# Fitting a minibinder to a helical surface of a TetR regulator

The surface covered by the binder lay mostly on helices of a TetR family transcriptional regulator from Sphingobacterium. It combined a nonpolar stretch, rich in leucine and valine, with charged lysine and glutamate side chains and a loop at one end. The binder, a 93-residue miniprotein, met it with its second and third helices.

Target sequence: MARNKEFDPTEKLEKARALFWEKGYHATSMQELVSQMKVNRGSMYTTYGDKHQLFVESLQNYALETYSAYQKAAVGENSPLRCIELIVKKAIARSFEENKVCMIVKSSFEMAPQDEEVKVLLKKLSNALITIFQVFIEKAQQAGEISAGKDARQLAQFIVGNFAGLWQMQSLYNDKKMVEQMAENMLAILR

Starting binder: MKEKAEELLKILKDAVDSGSQLPSSIYDELMEVLAKAIVDFGFTGVDHEYALKAERLFYAAFVFSLRASHGQEVDMDALKAVYEELEKVFAQI

Modelled complex:
């Protein structure tokens, strides 16, 4: 079986990510991580460092998988505006399938106020997603689907900044149709 | 965009040749160029294979940007490998 070595996160890192995503940083113990990953504690420290380093790696792993899944959802679509809609639809579908709050948003509230390294990471993650949406918006402006007079970066920042509201409402109501309608209203700014 | 890609390749080559670290802003610019390449390869471009390569390079640049922003060194062997793949991908822009 061929593997992509450049982007091949270990199975054990994915297990750590799943636990951090479910419970958050502070509520997850090293003993739980060792048990979930099925490694001994010594091997854990040698390979991944301490709990904090493992959490940082888990966030990077989450972002790689998540943003790749978003871009793949737009493959084959010729309308950049429709690509934006498909990406948002994919983000909602994944969130309901996982039945979890977005790890980036969750970590922003838990960690960023007191952890500068995680805050910088989360800012870089947010900027990467903003850039992805900005590129699609610029292409949509070139195609005449979105007004050329609107600021593409600001529109992208608006979309990314409002995802937290979608995830909060999912968490409270577990109503995919409601969240999809909210997303449609959010995206109305592009029209 | 092709012009910016060529500029970034020269900057990366010089850093690899000299063993010099780059500021995070260079990796951020690289991410921007790669994001545009991913879109072009995926929707109006030539080949899904190059879209996948650009995607992997985008996330490699992201990791480099994060390390640089924390004052950590980027592995120069890893940077050289990324440069060599970028040369191939940017030739298709």
């Amino acid at each position: 079986m061929a593997r992509n070595k450049e982007f091949d996160p270990t199975e054990k890192l994915e297990k750590a990510r799943a636990l951090f995503w479910e419970k958050g940083y502070h509520a997850t113990s090293m003993q739980e991580l060792v048990s979930q990953m099925k490694v001994n504690r010594g091997s854990m420290y040698t390979t991944y460092g301490d709990k904090h380093q493992l959490f940082v790696e888990s966030l990077q792993n989450y972002a790689l998988e998540t943003y790749s899944a978003y871009q793949k959802a737009a493959v084959g679509e010729n309308s950049p505006l429709r690509c934006i809609e498909l990406i948002v639809k994919k983000a909602i579908a994944r969130s309901f399938e996982e039945n979890k709050v977005c790890m980036i948003v969750k970590s922003s509230f838990e960690m960023a106020p007191q952890d500068e390294e995680v805050k910088v990471l989360l800012k870089k993650l947010s900027n990467a997603l903003i850039t992805i949406f900005q590129v699609f918006i610029e292409k949509a402006q070139q195609a005449g689907e979105i007004s050329a007079g609107k600021d593409a970066r600001q529109l992208a920042q608006f979309i990314v900044g409002n995802f937290a509201g979608l995830w909060q409402m999912q968490s409270l109501y577990n109503d995919k149709k409601m969240v999809e309608q909210m997303a449609e209203n959010m995206l109305a700014i592009l029209r | 965009m092709k012009e910016k890609a060529e500029e970034l390749l020269k900057i990366l080559k010089d850093a690899v040749d000299s063993g010099s670290q780059l500021p995070s802003s260079i990796y951020d610019e690289l991410m921007e160029v790669l994001a545009k390449a991913i879109v072009d390869f995926g929707f109006t471009g030539v080949d899904h294979e190059y879209a996948l390569k650009a995607e992997r390079l985008f996330y490699a640049a992201f990791v480099f940007s994060l390390r640089a922003s924390h004052g950590q060194e980027v592995d120069m062997d890893a940077l050289k490998a990324v440069y060599e793949e970028l040369e191939k991908v940017f030739a298709q822009i």

Each step changed one or two binder residues in the parent, the best design up to that point, and was judged against it. All structures and effects on binding came from computation, with nothing measured in the laboratory.

## Helix 3 and its margins

Step 1, R56T, left predicted affinity about where it was, and the starting design remained the parent. Neither the long, charged arginine nor the small threonine made a lasting contact with the target, so there was probably little to gain or lose at this helix 3 position.

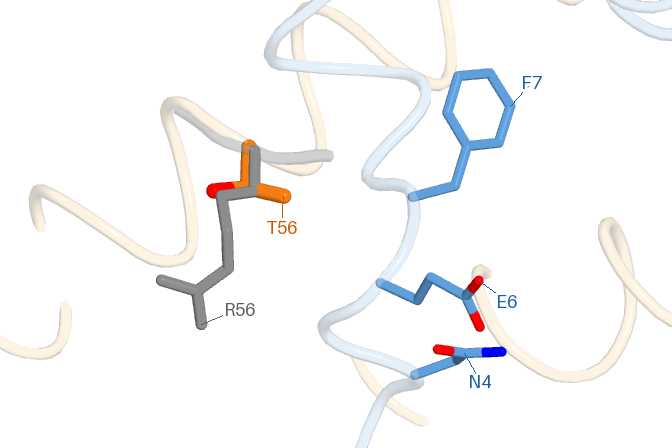
R56T is shown near target Asn4, Glu6 and Phe7, with the old side chain in gray, the new one in orange and target residues in blue. Throughout, dashed lines are the polar contacts of just the one model drawn; the text follows the consensus of the predictions, so the two can differ.

In step 2, the predicted effect of H48R was neutral, and the change was not kept. Binder His48 had only grazed target Val75. Arginine brought a positive charge close to target Lys72, normally an unfavorable pairing, although two flexible side chains may have had room to accommodate it.

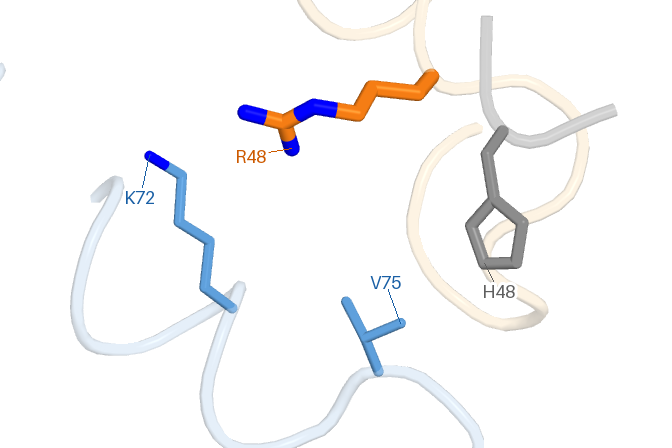
H48R is shown with target Lys72 and Val75.

With F62M in step 3, predicted affinity rose, and the variant became the parent. Binder Phe62 had rested against target Leu121, Lys124 and Leu125. Methionine kept both leucines, gave up the lysine and reached target Gln60. Its unbranched, nonpolar chain can bend in ways a flat ring cannot, which may have given a better fit to the leucine patch.

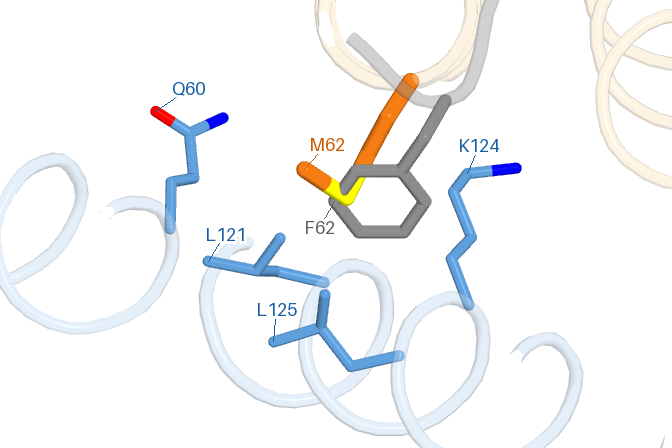
F62M is shown among target Gln60, Leu121, Lys124 and Leu125.

## Helix 4

Step 4 introduced M76K, and predicted affinity fell sharply, so it was discarded. Binder Met76 had no stable contact with the target, yet the lysine variant could not be placed on the target with confidence. The contacts did not explain this. One possibility is that a charge in place of a nonpolar side chain disturbed the binder's own fold.

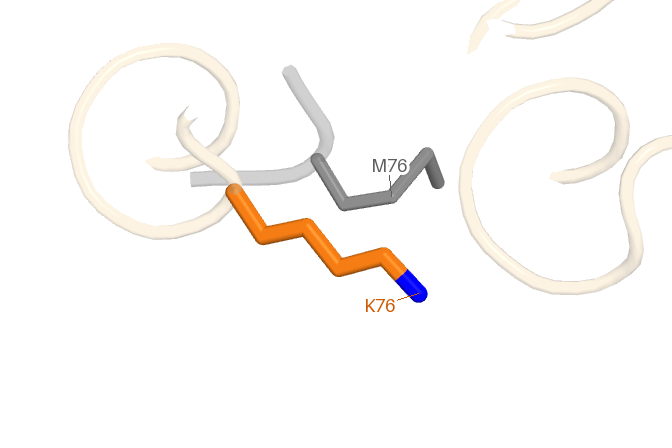
M76K is shown with the variant laid onto the parent's pose and no target residue near enough to draw.

## Helix 2 and its neighbors on helix 3

The predicted effect of D28N, in step 5, was strongly negative, and the aspartate stayed. Binder Asp28 had formed a salt bridge with target Lys124, whereas the asparagine variant had no reliable bound arrangement. Asparagine is nearly the same size as aspartate but uncharged, which suggested that the negative charge mattered here.

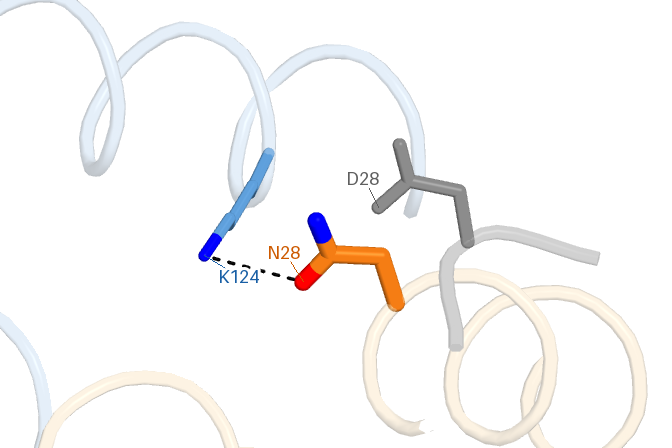
D28N is shown beside target Lys124.

In step 6, A35I raised predicted affinity by a large margin and joined F62M in the parent. Binder Ala35 had reached only target Thr131, while isoleucine also met target Ala128 and Ile132. The larger, branched side chain probably filled space that alanine had left open, burying more nonpolar surface.

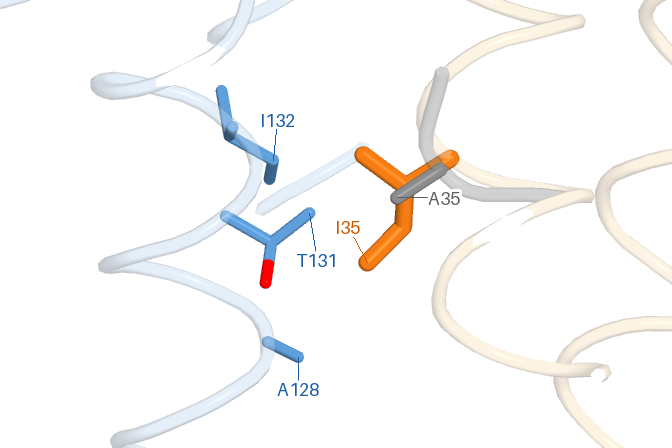
A35I is shown against target Ala128, Thr131 and Ile132.

Step 7 combined F43W/L66N, and predicted affinity fell, so neither change was kept. Binder Phe43 had nestled among target Asn78, Pro80, Cys83, Phe136 and Lys139. Tryptophan lay instead against target Gln71, Lys72 and Val75, perhaps because it was too bulky for the original site. On helix 3, binder Leu66 had leaned on target Leu121, but asparagine only brushed that residue and target Val56 and Gln60. Binder Ile38 also lost target Gln71, while binder His70 gained a hydrogen bond to the backbone of target Glu117. Either change could have caused the decline.

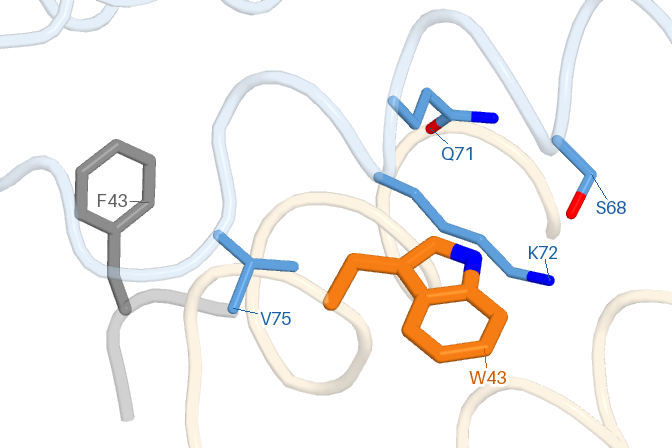
F43W is shown with target Ser68, Gln71, Lys72 and Val75, the parent binder being laid onto the new pose.

For D40E/L66Y in step 8, the predicted effect was negative, and the parent stood. Binder Glu40 preserved the salt bridge that aspartate had made with target Lys139, and binder Tyr66 touched target Val56 as well as Leu121. Elsewhere, binder Asp28 settled against target Lys124, but binder Ser65 lost its packing against that lysine and binder Glu32 parted from target Thr131. These losses may have contributed, though this step could not assign them to either change.

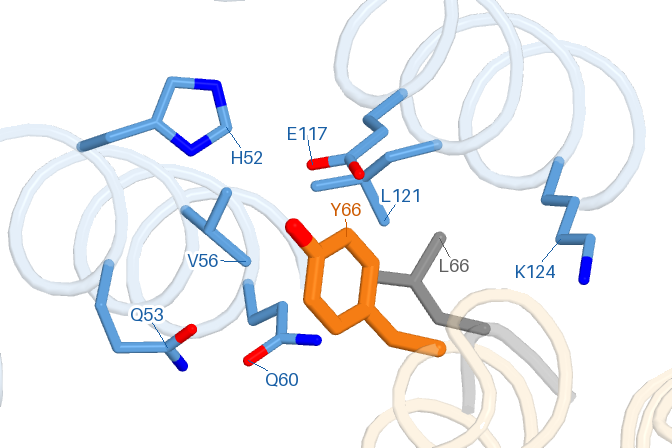
L66Y is shown with nearby target residues, including Val56, Gln60, Glu117, Leu121 and Lys124.

Step 9 tested D40H alone, and predicted affinity dropped steeply, so it was set aside. Histidine, usually uncharged at neutral pH, held no steady contact where aspartate had paired with target Lys139. Binder Glu32 again lost target Thr131, and new contacts from binder Arg56 and Ala60 to target Phe7 did not compensate. The missing salt bridge was the likeliest cause.

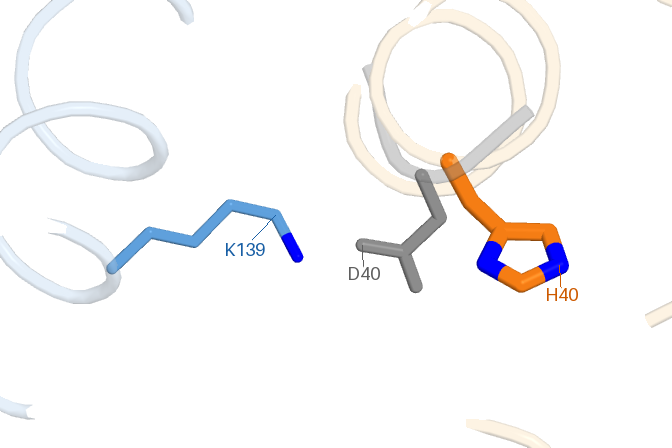
D40H is shown beside target Lys139.

## Across the face formed by helices 2 and 3

Step 10, K36E/H70M, had a positive predicted effect, and both changes entered the parent. Binder Glu36 lay against target Val135, just as lysine had. Binder Met70 kept the histidine's contact with target Glu117 but not with Val120, and binder Leu66 now reached both of those target residues. An acid may have suited the neighborhood of target Lys139, or methionine may have let Leu66 settle more closely, but neither change was tested alone.

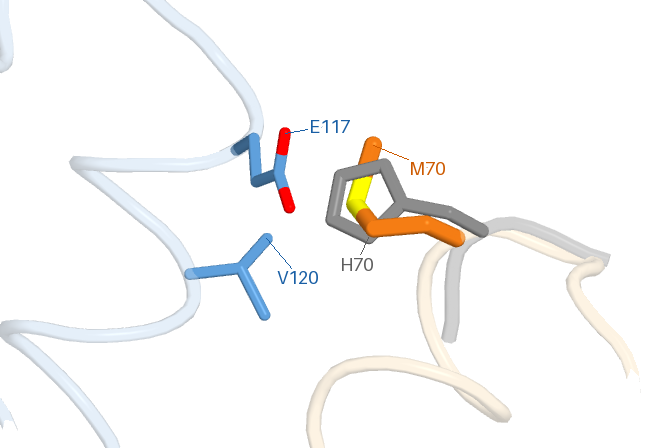
H70M is shown with target Glu117 and Val120.

After E55S in step 11, predicted affinity fell, and the glutamate was retained. Binder Glu55 had lain against target Ser68 and formed a hydrogen bond with it. Serine only skimmed target Leu64 and Ser68. Although it can also form hydrogen bonds, it was probably too short to span this gap.

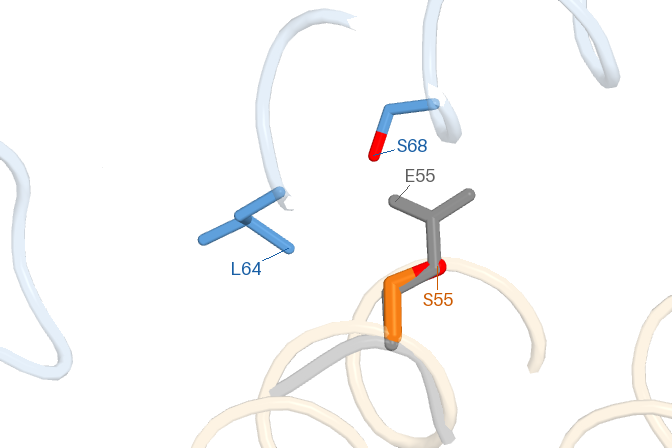
E55S is shown with target Leu64 and Ser68.

Step 12 paired M31W/I38L, with a strongly negative predicted effect, and the pair was dropped. Binder Met31 had hardly reached target Lys124, whereas tryptophan pressed against target Leu64, Leu125 and Ala128. The binder shifted, and its residue 38 moved from target Gln71 to Ser68. Binder Tyr27 gained contacts with target Gln60 and Lys124, but binder Glu32, Ile35 and Val39 lost target Thr131, Ile132 and Lys139, respectively. The large ring may have wedged helix 2 out of its earlier position.

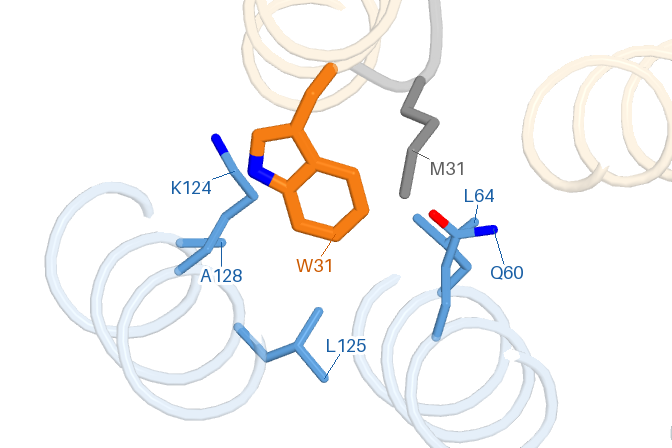
M31W is shown with target Gln60, Leu64, Lys124, Leu125 and Ala128, the parent binder being laid onto the new pose.

In step 13, L66Q made no clear difference to predicted affinity and was not adopted. Binder Leu66 had touched target Glu117, Val120 and Leu121. Glutamine stayed against Leu121 and formed hydrogen bonds to the target backbone at Glu117 and Leu121. Meanwhile, binder Met70 picked up target Val120 and binder Met62 lost target Leu121. Polar gains and nonpolar losses appeared to cancel.

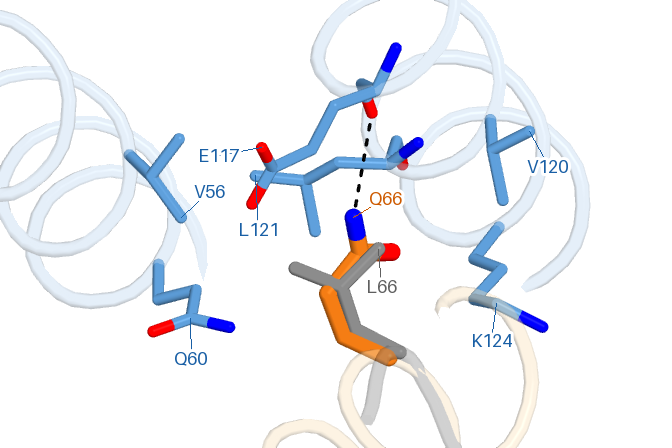
L66Q is shown among target Val56, Gln60, Glu117, Val120, Leu121 and Lys124.

Step 14 made I38L on its own, and predicted affinity held level, leaving the parent unchanged. Leucine met target Gln71 as isoleucine had, although binder Glu55 lost its packing against target Ser68. Because the parent was the same as in step 12, this pointed to M31W, alone or in combination with I38L, as the source of that earlier fall.

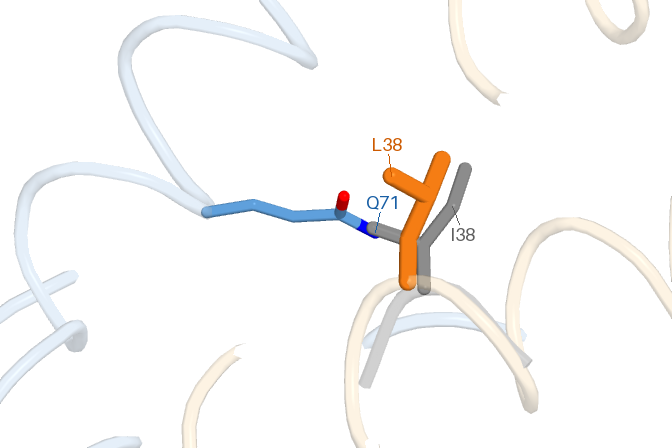
I38L is shown beside target Gln71.

The predicted effect of L66Y alone, in step 15, was neutral, and leucine stayed. Tyrosine kept target Leu121 and exchanged target Glu117 and Val120 for Val56. Binder Met70 took over target Val120, while binder Glu55 and Met62 lost packing against target Ser68 and Leu121, respectively. This tolerance cast suspicion on D40E in step 8, though the parent had changed in between.

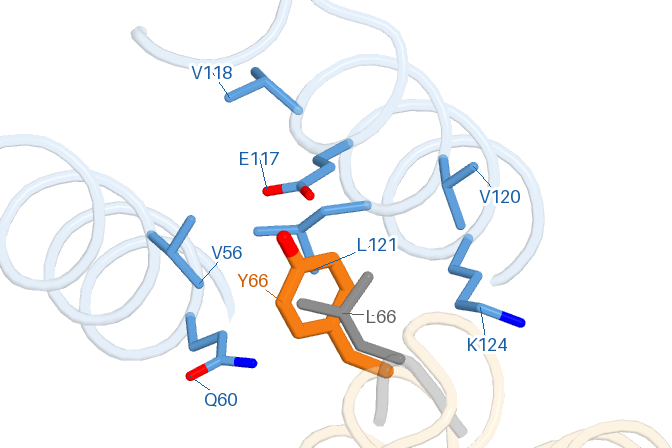
L66Y is shown with surrounding target residues, including Val56, Glu117, Val120 and Leu121.

With F43M in step 16, predicted affinity was essentially unchanged, and the parent kept its phenylalanine. Methionine lost target Cys83 but remained among target Asn78, Pro80, Phe136 and Lys139. A flexible nonpolar chain apparently served this site about as well as an aromatic ring.

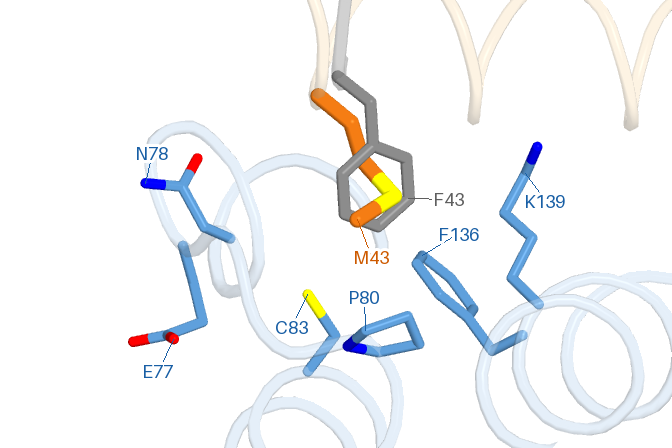
F43M is shown with target Glu77, Asn78, Pro80, Cys83, Phe136 and Lys139.

Step 17 brought D28Q/M70R, and predicted affinity fell far below the parent's, so neither change was kept. Binder Arg70 formed a new salt bridge with target Glu117, while binder Gln28 still touched target Lys124 but had no charge to pair with it. The binder shifted on the surface: its Val39 gained target Ile132, but its Glu32, Met62 and Ser65 lost packing against target Thr131, Leu121 and Lys124, respectively. The parallel with D28N suggested that losing the acid was costly, although a contribution from M70R could not be excluded.

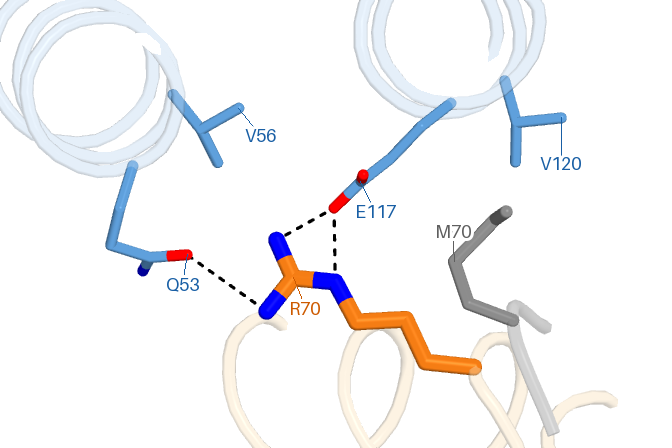
M70R is shown with target Gln53, Val56, Glu117 and Val120.

## The whole interface

The best design was the one made in step 10, carrying A35I/K36E/F62M/H70M. Its predicted affinity was far above that of the starting binder, and its interface was modelled with confidence.

Final binder: MKEKAEELLKILKDAVDSGSQLPSSIYDELMEVLIEAIVDFGFTGVDHEYALKAERLFYAAMVFSLRASMGQEVDMDALKAVYEELEKVFAQI

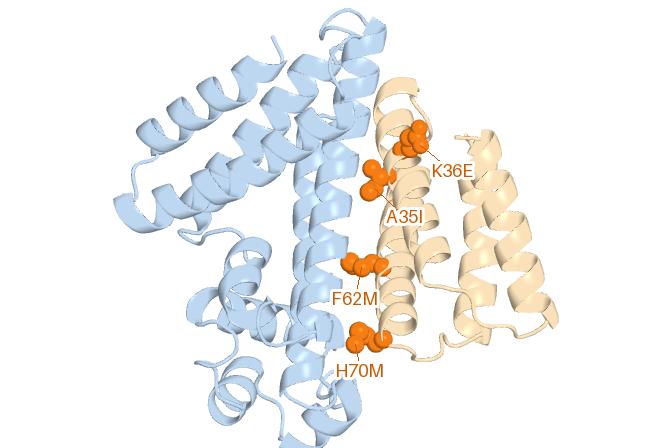
The final complex is shown with the target in pale blue, the binder in pale orange and the side chains that differ from the start as orange spheres.

The predictions favored a binder with nonpolar contacts along helix 2, flanked by acids: Asp28 facing target Lys124 and Asp40 facing target Lys139. Every variant that removed either charge fared far worse, and even glutamate at position 40 remained doubtful. Between the acids, binder position 35 was better served by isoleucine than by alanine against target Ala128, Thr131 and Ile132. Position 38 accepted isoleucine or leucine, and position 43 accepted phenylalanine or methionine beside target Pro80 and Phe136.

On binder helix 3, the predictions favored a flexible methionine at position 62 against target Leu121 and Leu125, and a glutamate at position 55 long enough to form a hydrogen bond with target Ser68. Binder Met70 was favored together with Glu36 on helix 2, while position 66 tolerated leucine, glutamine or tyrosine. Besides neutralizing the flanking acids, the binder changes that the predictions argued against were shortening Glu55 to serine, placing lysine at position 76 and, on the less direct evidence of paired changes, introducing tryptophan at position 31 or possibly 43.